# Interface mutations in a nanobody designed against a Streptomyces carrier domain

The target sequence, from a Streptomyces carrier domain-containing protein, was: MTTGPLTGGTTEAGTTAADAAGPYPARIAELWSAALGTPVTAAGHDFFADGGDSFQAALATATVRREWGLEITVQLLIDHPVLREYAERVARLVDER

The starting nanobody (VHH) sequence was: QVQLVESGGGVVQPGRSLRLSCAASGSISSFNIIGWYRQAPGKQRELVASIFVLPGRTNYADSVKGRFTISRDNSKNTMYLQMNSLKPEDTAVYYCYALRDYVVGPSSLGIEIYWGQGTQVTVSS

Predicted starting complex, target first:
């Protein structure tokens, strides 16, 4: 390990327990919340089963695409509608850029 | 561009059925999501039913589950809404829509959304 223990994230590191869901879920939850107009706080939140519609999905996709410069479409959200899984896919795509 | 044209609306008595059609000028299999919205007087437009084209999953508003069925015929580039057991609360203008999201070359084009002109459905005695 240990190559990056002083990761740039040490600032305000007290959030590690609050960010237990990994590197992208918190930011994606914020983007989904904005698109849905309601808070998204659970890693198990399903975008569509929990009330999201097609246009909110398009908006959420557009904001995620812009946030990380990814060539994704709404199909990613259709295929991975649960926040945790979606965030894992986004993280993978960012790493593969 | 793609044009969507609805048909099949009308005035019917409660308990009766109607079938709406939406013909597209292009391939409906190229969209990510297709479906129907409706707007009643004084209300906001609301989802009625949709299809996620891949993998073919259908979705319905709670108010229409068990009464309405969305379907499609890709060979005719047409989607349908079978509306059974109609109630006065179903009175609205019904719109079909299609959403396509894609990336083209280095610059993403983003999302394309197409709406039909709407067809009136009126349920009254």
């Amino acid at each position: 390990m240990t190559t990056g223990p002083l990761t740039g994230g040490t600032t305000e590191a007290g959030t590690t327990a609050a960010d237990a869901a990994g590197p992208y879920p918190a930011r994606i939850a914020e983007l989904w919340s904005a698109a849905l107009g309601t808070p998204v706080t659970a890693a198990g939140h399903d975008f569509f089963a929990d009330g999201g519609d097609s246009f909110q999905a398009a908006l959420a996709t557009a904001t995620v695409r812009r946030e990380w410069g990814l060539e994704i479409t709404v199909q990613l959200l259709i295929d991975h509608p649960v926040l945790r899984e979606y965030a894992e896919r986004v993280a993978r795509l960012v790493d593969e850029r | 561009q793609v044009q969507l044209v609805e048909s099949g609306g009308g005035v019917v008595q409660p308990g009766r059925s109607l079938r709406l059609s939406c013909a597209a000028s292009g391939s409906i299999s190229s969209f990510n999501i297709i479906g129907w919205y409706r707007q009643a007087p004084g209300k906001q437009r609301e989802l009625v039913a949709s299809i996620f084209v891949l993998p073919g999953r259908t979705n319905y508003a709670d108010s229409v589950k068990g009464r309405f069925t969305i379907s499609r015929d890709n060979s005719k580039n047409t989607m349908y809404l079978q509306m059974n057991s109609l109630k006065p609360e179903d009175t609205a203008v019904y719109y079909c829509y299609a959403l396509r999201d894609y990336v083209v070359g280095p610059s993403s084009l983003g999302i394309e959304i197409y709406w039909g002109q709407g067809t009136q459905v009126t349920v009254s005695s």

The site was largely helical, offering hydrophobic side chains (target F48, F55, V74 and I78) among polar ones (target S54, R65, E71 and Q75). All structures and binding outcomes here were predicted, and none was measured. Each round mutated the best binder so far, called the reference. Numbering is sequential along each chain and follows no antibody scheme.

## Round 1: Y97F, D101E, S108T

Modelling suggested that Y97F, D101E and S108T, all in CDR3, together severely hindered recognition of the target. In the reference, binder Y97 hydrogen-bonded to target S54, while binder D101 formed a salt bridge with target R65 and a hydrogen bond to the target V74 backbone. Binder S108 only grazed target R65. The variant could not be placed reliably, leaving the cause unresolved.

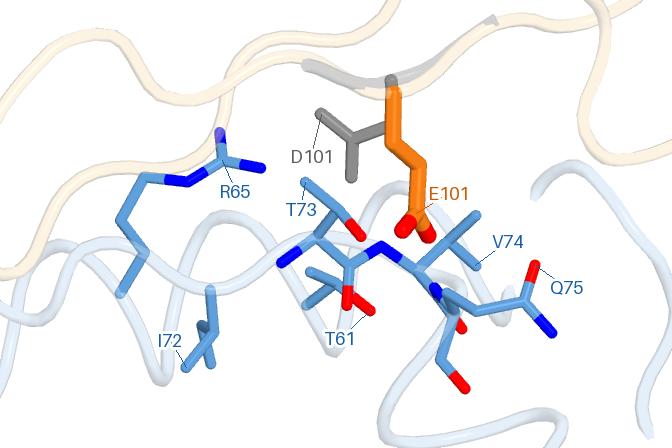
D101E, overlaid on the earlier pose near target R65, T73 and V74, with the old side chain gray, the new one orange and target residues blue. The close-ups each come from a single predicted structure, whose polar contacts are dashed; the text follows the consensus of the predictions, so the two can differ.

## Round 2: N32R, D101N

Relative to the reference, N32R with D101N made a far poorer predicted binder. Binder N32, in CDR1, had touched target V74 and hydrogen-bonded to target Q75. Arginine added bulk there, while D101N removed the charge that paired with target R65. No dependable pose emerged to separate these effects.

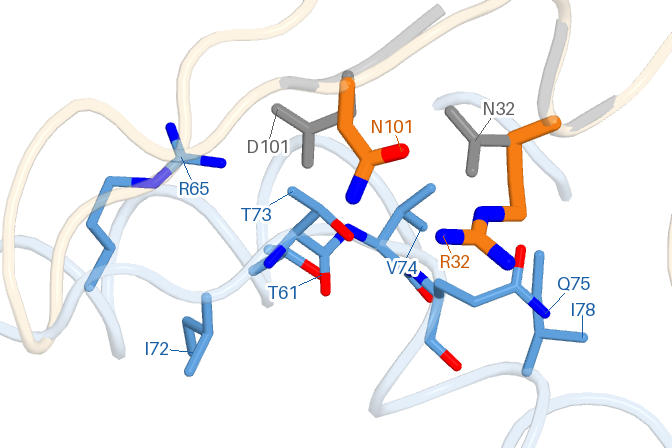
D101N and N32R, overlaid on the earlier pose near target R65, V74 and Q75.

## Round 3: I33D, L54R, Y97F

Against the reference, the I33D, L54R and Y97F variant won on predicted affinity. In CDR1, binder D33 gave up isoleucine's packing against target I78 but hydrogen-bonded to target S54, which binder F97, lacking a hydroxyl, could no longer do. In CDR2, binder R54 kept the backbone hydrogen bond to target Q75 and added a side-chain bond and packing.

Target R65 exchanged its salt bridge with binder D101 for backbone hydrogen bonds from binder G105 and P106. The new polar contacts plausibly helped, although no mutation was isolated. All three were carried forward as the new reference.

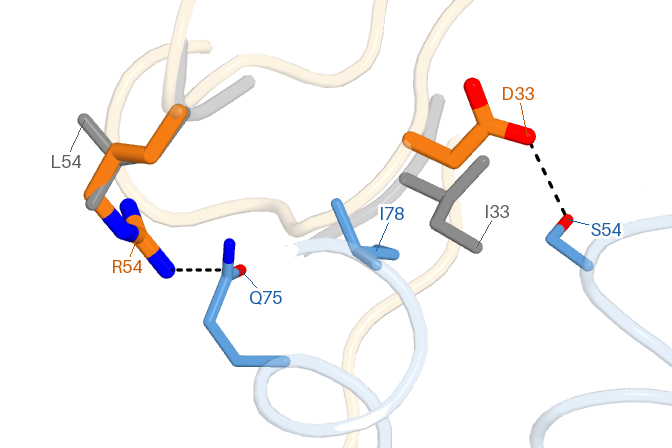
L54R and I33D with target S54, Q75 and I78.

## Round 4: D33K, Y102F

Introducing D33K and Y102F was predicted to lower binding sharply, and no reliable complex formed. Lysine replaced the short hydrogen-bond acceptor facing target S54 with a long, positive side chain. Binder Y102, in CDR3, had only brushed target T73, so position 33 was the likelier, though unproven, cause.

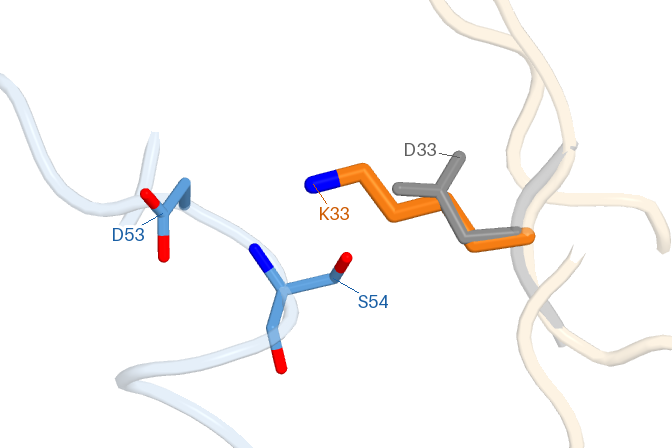
D33K, overlaid on the earlier pose near target D53 and S54.

## Round 5: F52Y, Y102F

The model suggested that F52Y with Y102F greatly impaired recognition. Binder F52, in CDR2, had rested against target F48 and I78, a nonpolar patch where an added hydroxyl might go unsatisfied. The variant's placement was uncertain, and Y102F, present in this round and the previous one, could not be cleared.

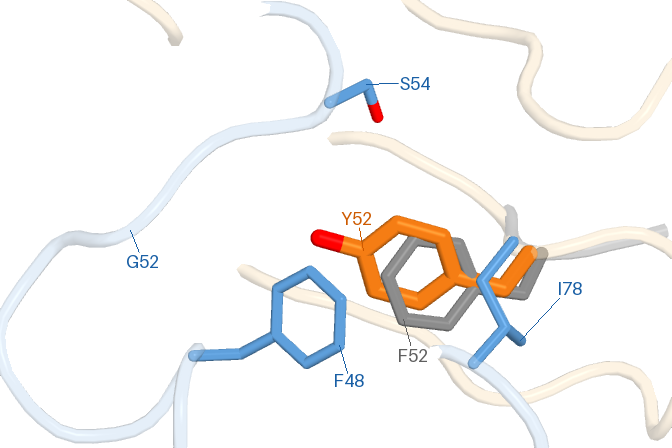
F52Y with target F48 and I78.

## Round 6: N32E, S107R

Compared with the reference, N32E and S107R yielded a poorer predicted binder. Binder E32 lay against target V74 and Q75 but lost the hydrogen bond to the latter. In CDR3, binder S107 had skimmed target R65, whereas the like-charged arginine found no lasting contact. Target R65 regained its salt bridge with binder D101 but lost its bonds to the binder G105 and P106 backbone.

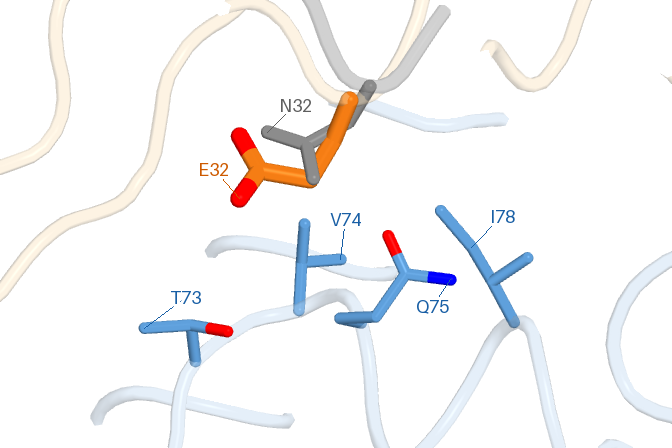
N32E with target V74 and Q75.

## Round 7: D33I, R54G, P55D

The D33I, R54G and P55D variant lost to the reference on predicted affinity. Binder I33 recovered packing against target I78 at the cost of the hydrogen bond to target S54. Binder G54 let go of target Q75, and binder D55 lost proline's marginal contact with target I78. Target R65 again switched to binder D101. A new bond from binder R57 to the target I78 backbone apparently did not offset the losses.

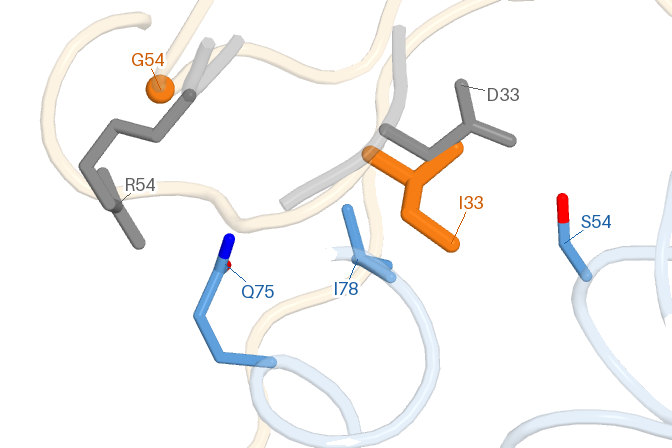
D33I and R54G with target S54, Q75 and I78.

## Round 8: R54V, F97Y

Introducing R54V and F97Y lowered predicted binding substantially. Binder V54 retained only the backbone hydrogen bond to target Q75. Binder Y97 packed against target F55 without recovering its original bond to target S54. Losing arginine's side-chain contacts may have mattered, but the contacts did not fully explain so large a drop.

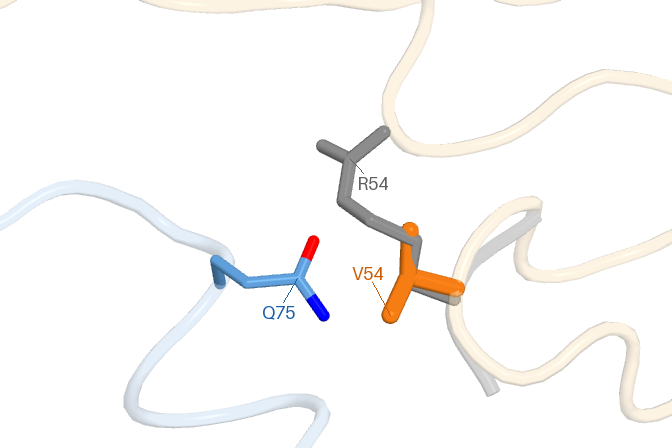
R54V with target Q75.

## Round 9: N32L, D101N

Modelling indicated that N32L with D101N strongly hindered recognition. Both new residues still touched target V74, but leucine could not hydrogen-bond to target Q75, and binder N101 lost the bond to the target V74 backbone and the packing against target T73. Binder R54 also lost a bond to target Q75. Nonpolar contact alone seemed insufficient in this region.

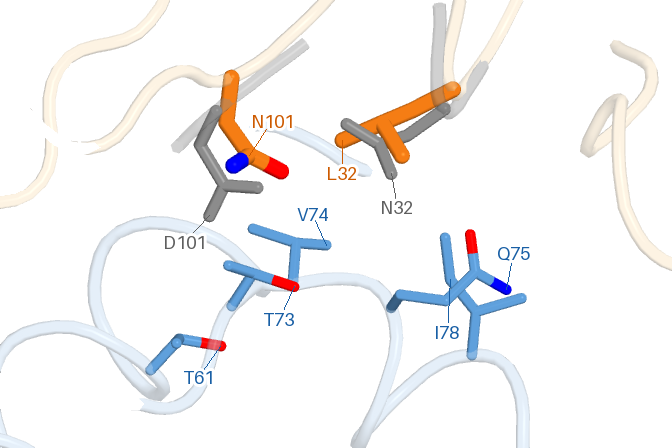
N32L and D101N with target T73, V74 and Q75.

## Round 10: N32E, V103L, I113D

Relative to the reference, N32E, V103L and I113D produced a much poorer predicted binder. Binder E32 again lacked the hydrogen bond to target Q75. In CDR3, binder L103 contacted target R65 and T73 in place of E71. Binder D113 remained against target F55, setting a carboxylate beside an aromatic ring, which probably suited it less than isoleucine had.

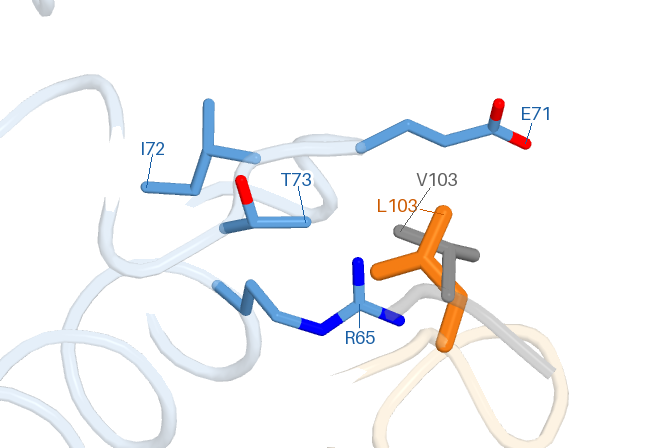
V103L with target R65, E71 and T73.

## Round 11: D33H, L99Q

Against the reference, the D33H and L99Q variant lost heavily on predicted affinity and had no trustworthy pose. Both original residues had touched target S54, and binder L99, in CDR3, had also covered target F55. A bulkier ring at position 33 or a polar amide at position 99 could have disturbed this shared patch.

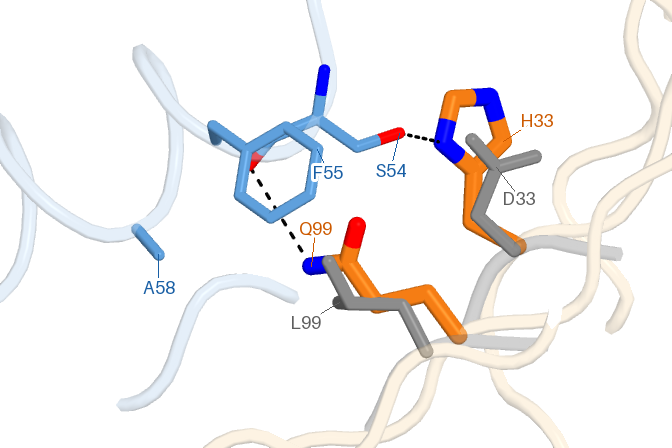
L99Q and D33H with target S54, F55 and A58.

## Round 12: F52Y, V103L, L109V

Introducing F52Y, V103L and L109V was predicted to weaken binding greatly. Besides adding a hydroxyl near target F48 and I78, the mutations lengthened the side chain against target E71 and shortened CDR3 residue 109, which had packed against target A62 and T73. Without a credible pose, their contributions remained unknown.

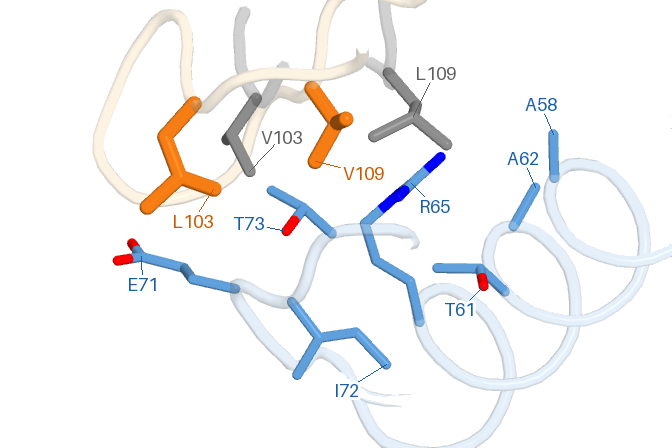
L109V and V103L with target A62, E71 and T73.

## Round 13: F52Y, F97Y

The model suggested that F52Y with F97Y severely impaired recognition, and it could not dock the variant with confidence. Each mutation added a hydroxyl to a binder ring, one facing target F48 and I78, the other near target S54 and F55. F52Y had now accompanied this result with different partners, which implicated it without isolating it.

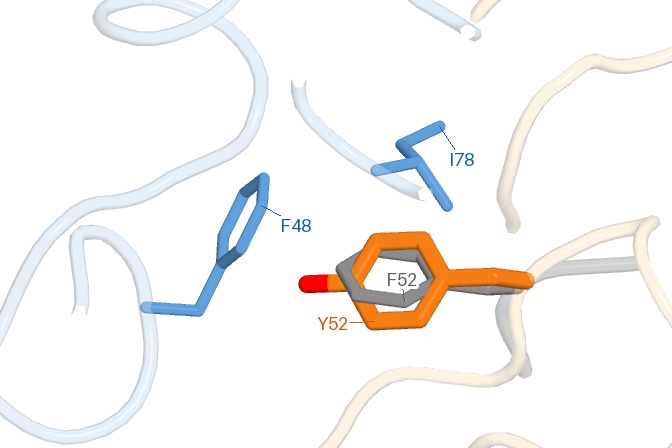
F52Y with target F48 and I78.

## Round 14: N32D, D33E, R54N

Compared with the reference, N32D, D33E and R54N gave a far poorer predicted binder with no settled pose. They altered both binder side chains that hydrogen-bonded to target Q75 and lengthened the one bonded to target S54. All remained polar, suggesting that these bonds depended on reach and on the right donor or acceptor.

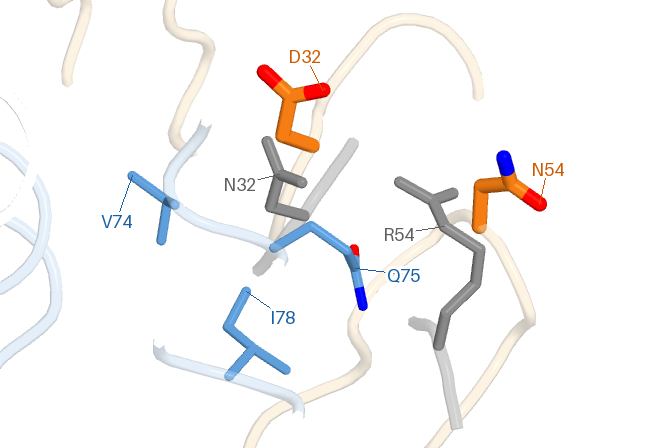
N32D and R54N with target V74, Q75 and I78.

## Round 15: R54E, F97G

The R54E and F97G variant fell far behind the reference on predicted affinity. Binder E54, like valine before it, kept only the backbone bond to target Q75. Binder G97 lost the light contacts with target S54 and F55, and removing the ring may also have left a cavity or loosened the base of CDR3.

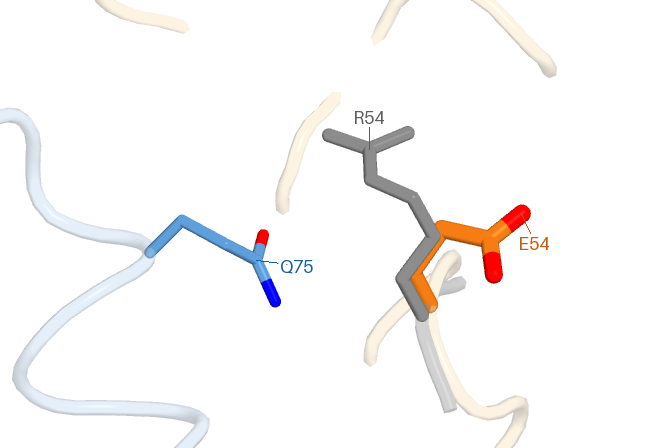
R54E with target Q75.

## Round 16: F97L, G105S, L109Q

Introducing F97L, G105S and L109Q lowered predicted binding steeply. Binder L97 packed against target F55, but binder L99 lost that contact. The polar binder Q109 left target A62 and T73 and merely grazed R65. Binder positions 105, 106 and 108 all lost backbone bonds to target R65, suggesting a displaced loop, for which the returning salt bridge from binder D101 did not compensate.

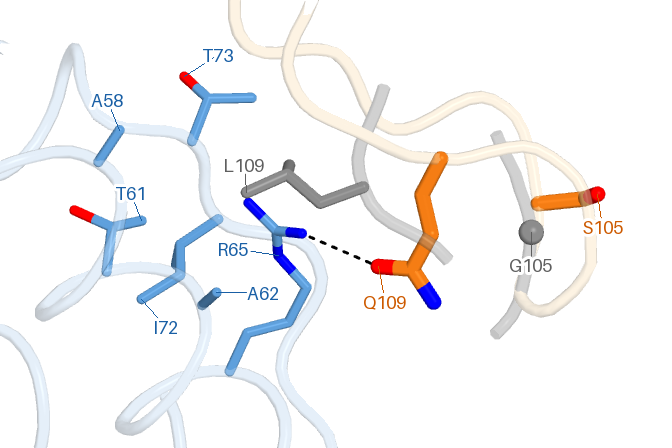
L109Q and G105S with target A62, R65 and T73.

## Round 17: P106D, L109W

Modelling suggested that P106D with L109W enhanced recognition of the target. Where leucine had touched target A62 and T73, binder W109 spread across target A58, T61, A62 and R65. The small alanines probably left room for its broad ring.

Binder D106 made no stable target contact, but removing proline may have let the loop rearrange. Binder S107 took over backbone bonding to target R65 from positions 105, 106 and 108, and also hydrogen-bonded to target E71. Binder N32 lost its packing against target V74. The mutations were not tested separately, and both entered the new reference.

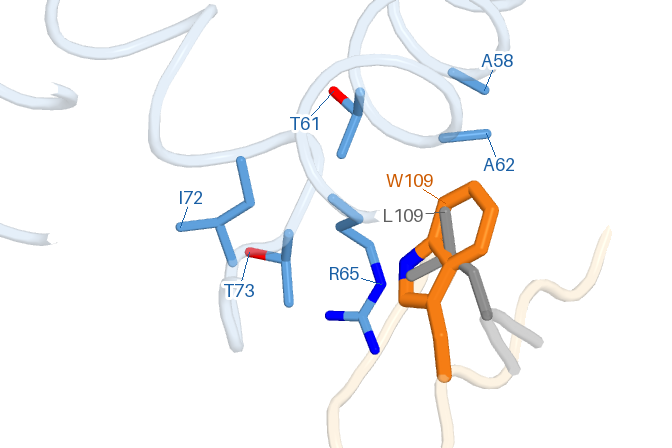
L109W with target A58, T61, A62 and R65.

## Round 18: F52W, R57N

Relative to the reference, F52W and R57N made a much poorer predicted binder that could not be positioned reliably. Tryptophan may have crowded target F48 and I78, while asparagine removed the charge behind the CDR2 salt bridge from binder R57 to target D46. Either could have been responsible.

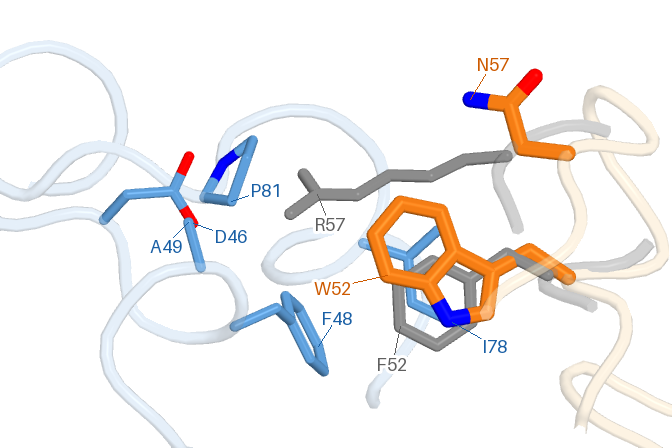
F52W and R57N with target D46, F48 and I78.

## The resulting design

The best design overall came from round 17 and carried I33D, L54R, Y97F, P106D and L109W. Its interface was modelled confidently, and its predicted binding was far better than that of the starting nanobody.

Its sequence was: QVQLVESGGGVVQPGRSLRLSCAASGSISSFNDIGWYRQAPGKQRELVASIFVRPGRTNYADSVKGRFTISRDNSKNTMYLQMNSLKPEDTAVYYCFALRDYVVGDSSWGIEIYWGQGTQVTVSS

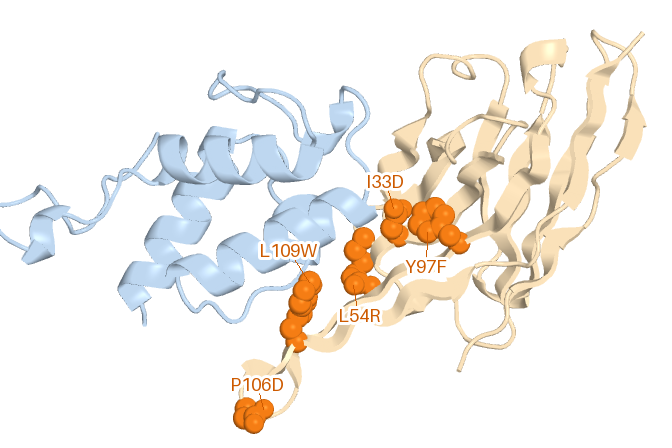
The whole final complex, with the target pale blue, the binder pale orange and side chains that differ from the start as orange spheres.

## What the target wants from a binder

The predictions favored hydrophobic cover for the target's nonpolar surfaces: binder F52 against target F48 and I78, binder W109 along the helix from target A58 to R65, and binder Y37, F97, L99, I113 and W115 around target F55.

They also favored specific polar partners: binder N32 and R54 for target Q75, binder D33 for target S54, binder R57 for target D46, and binder D101 for the target V74 backbone. Binder V103 and S107 met target E71. Backbone hydrogen bonds from CDR3 to target R65 characterized both improved designs, whereas restoring the salt bridge from binder D101 never accompanied a gain.

The predictions disfavored tyrosine or tryptophan at binder position 52, polar residues at 99, 109 or 113, and every tested replacement of binder N32, D33, R54 or D101, even conservative ones. Because mutations always came in groups, these preferences remained inferences from combined changes.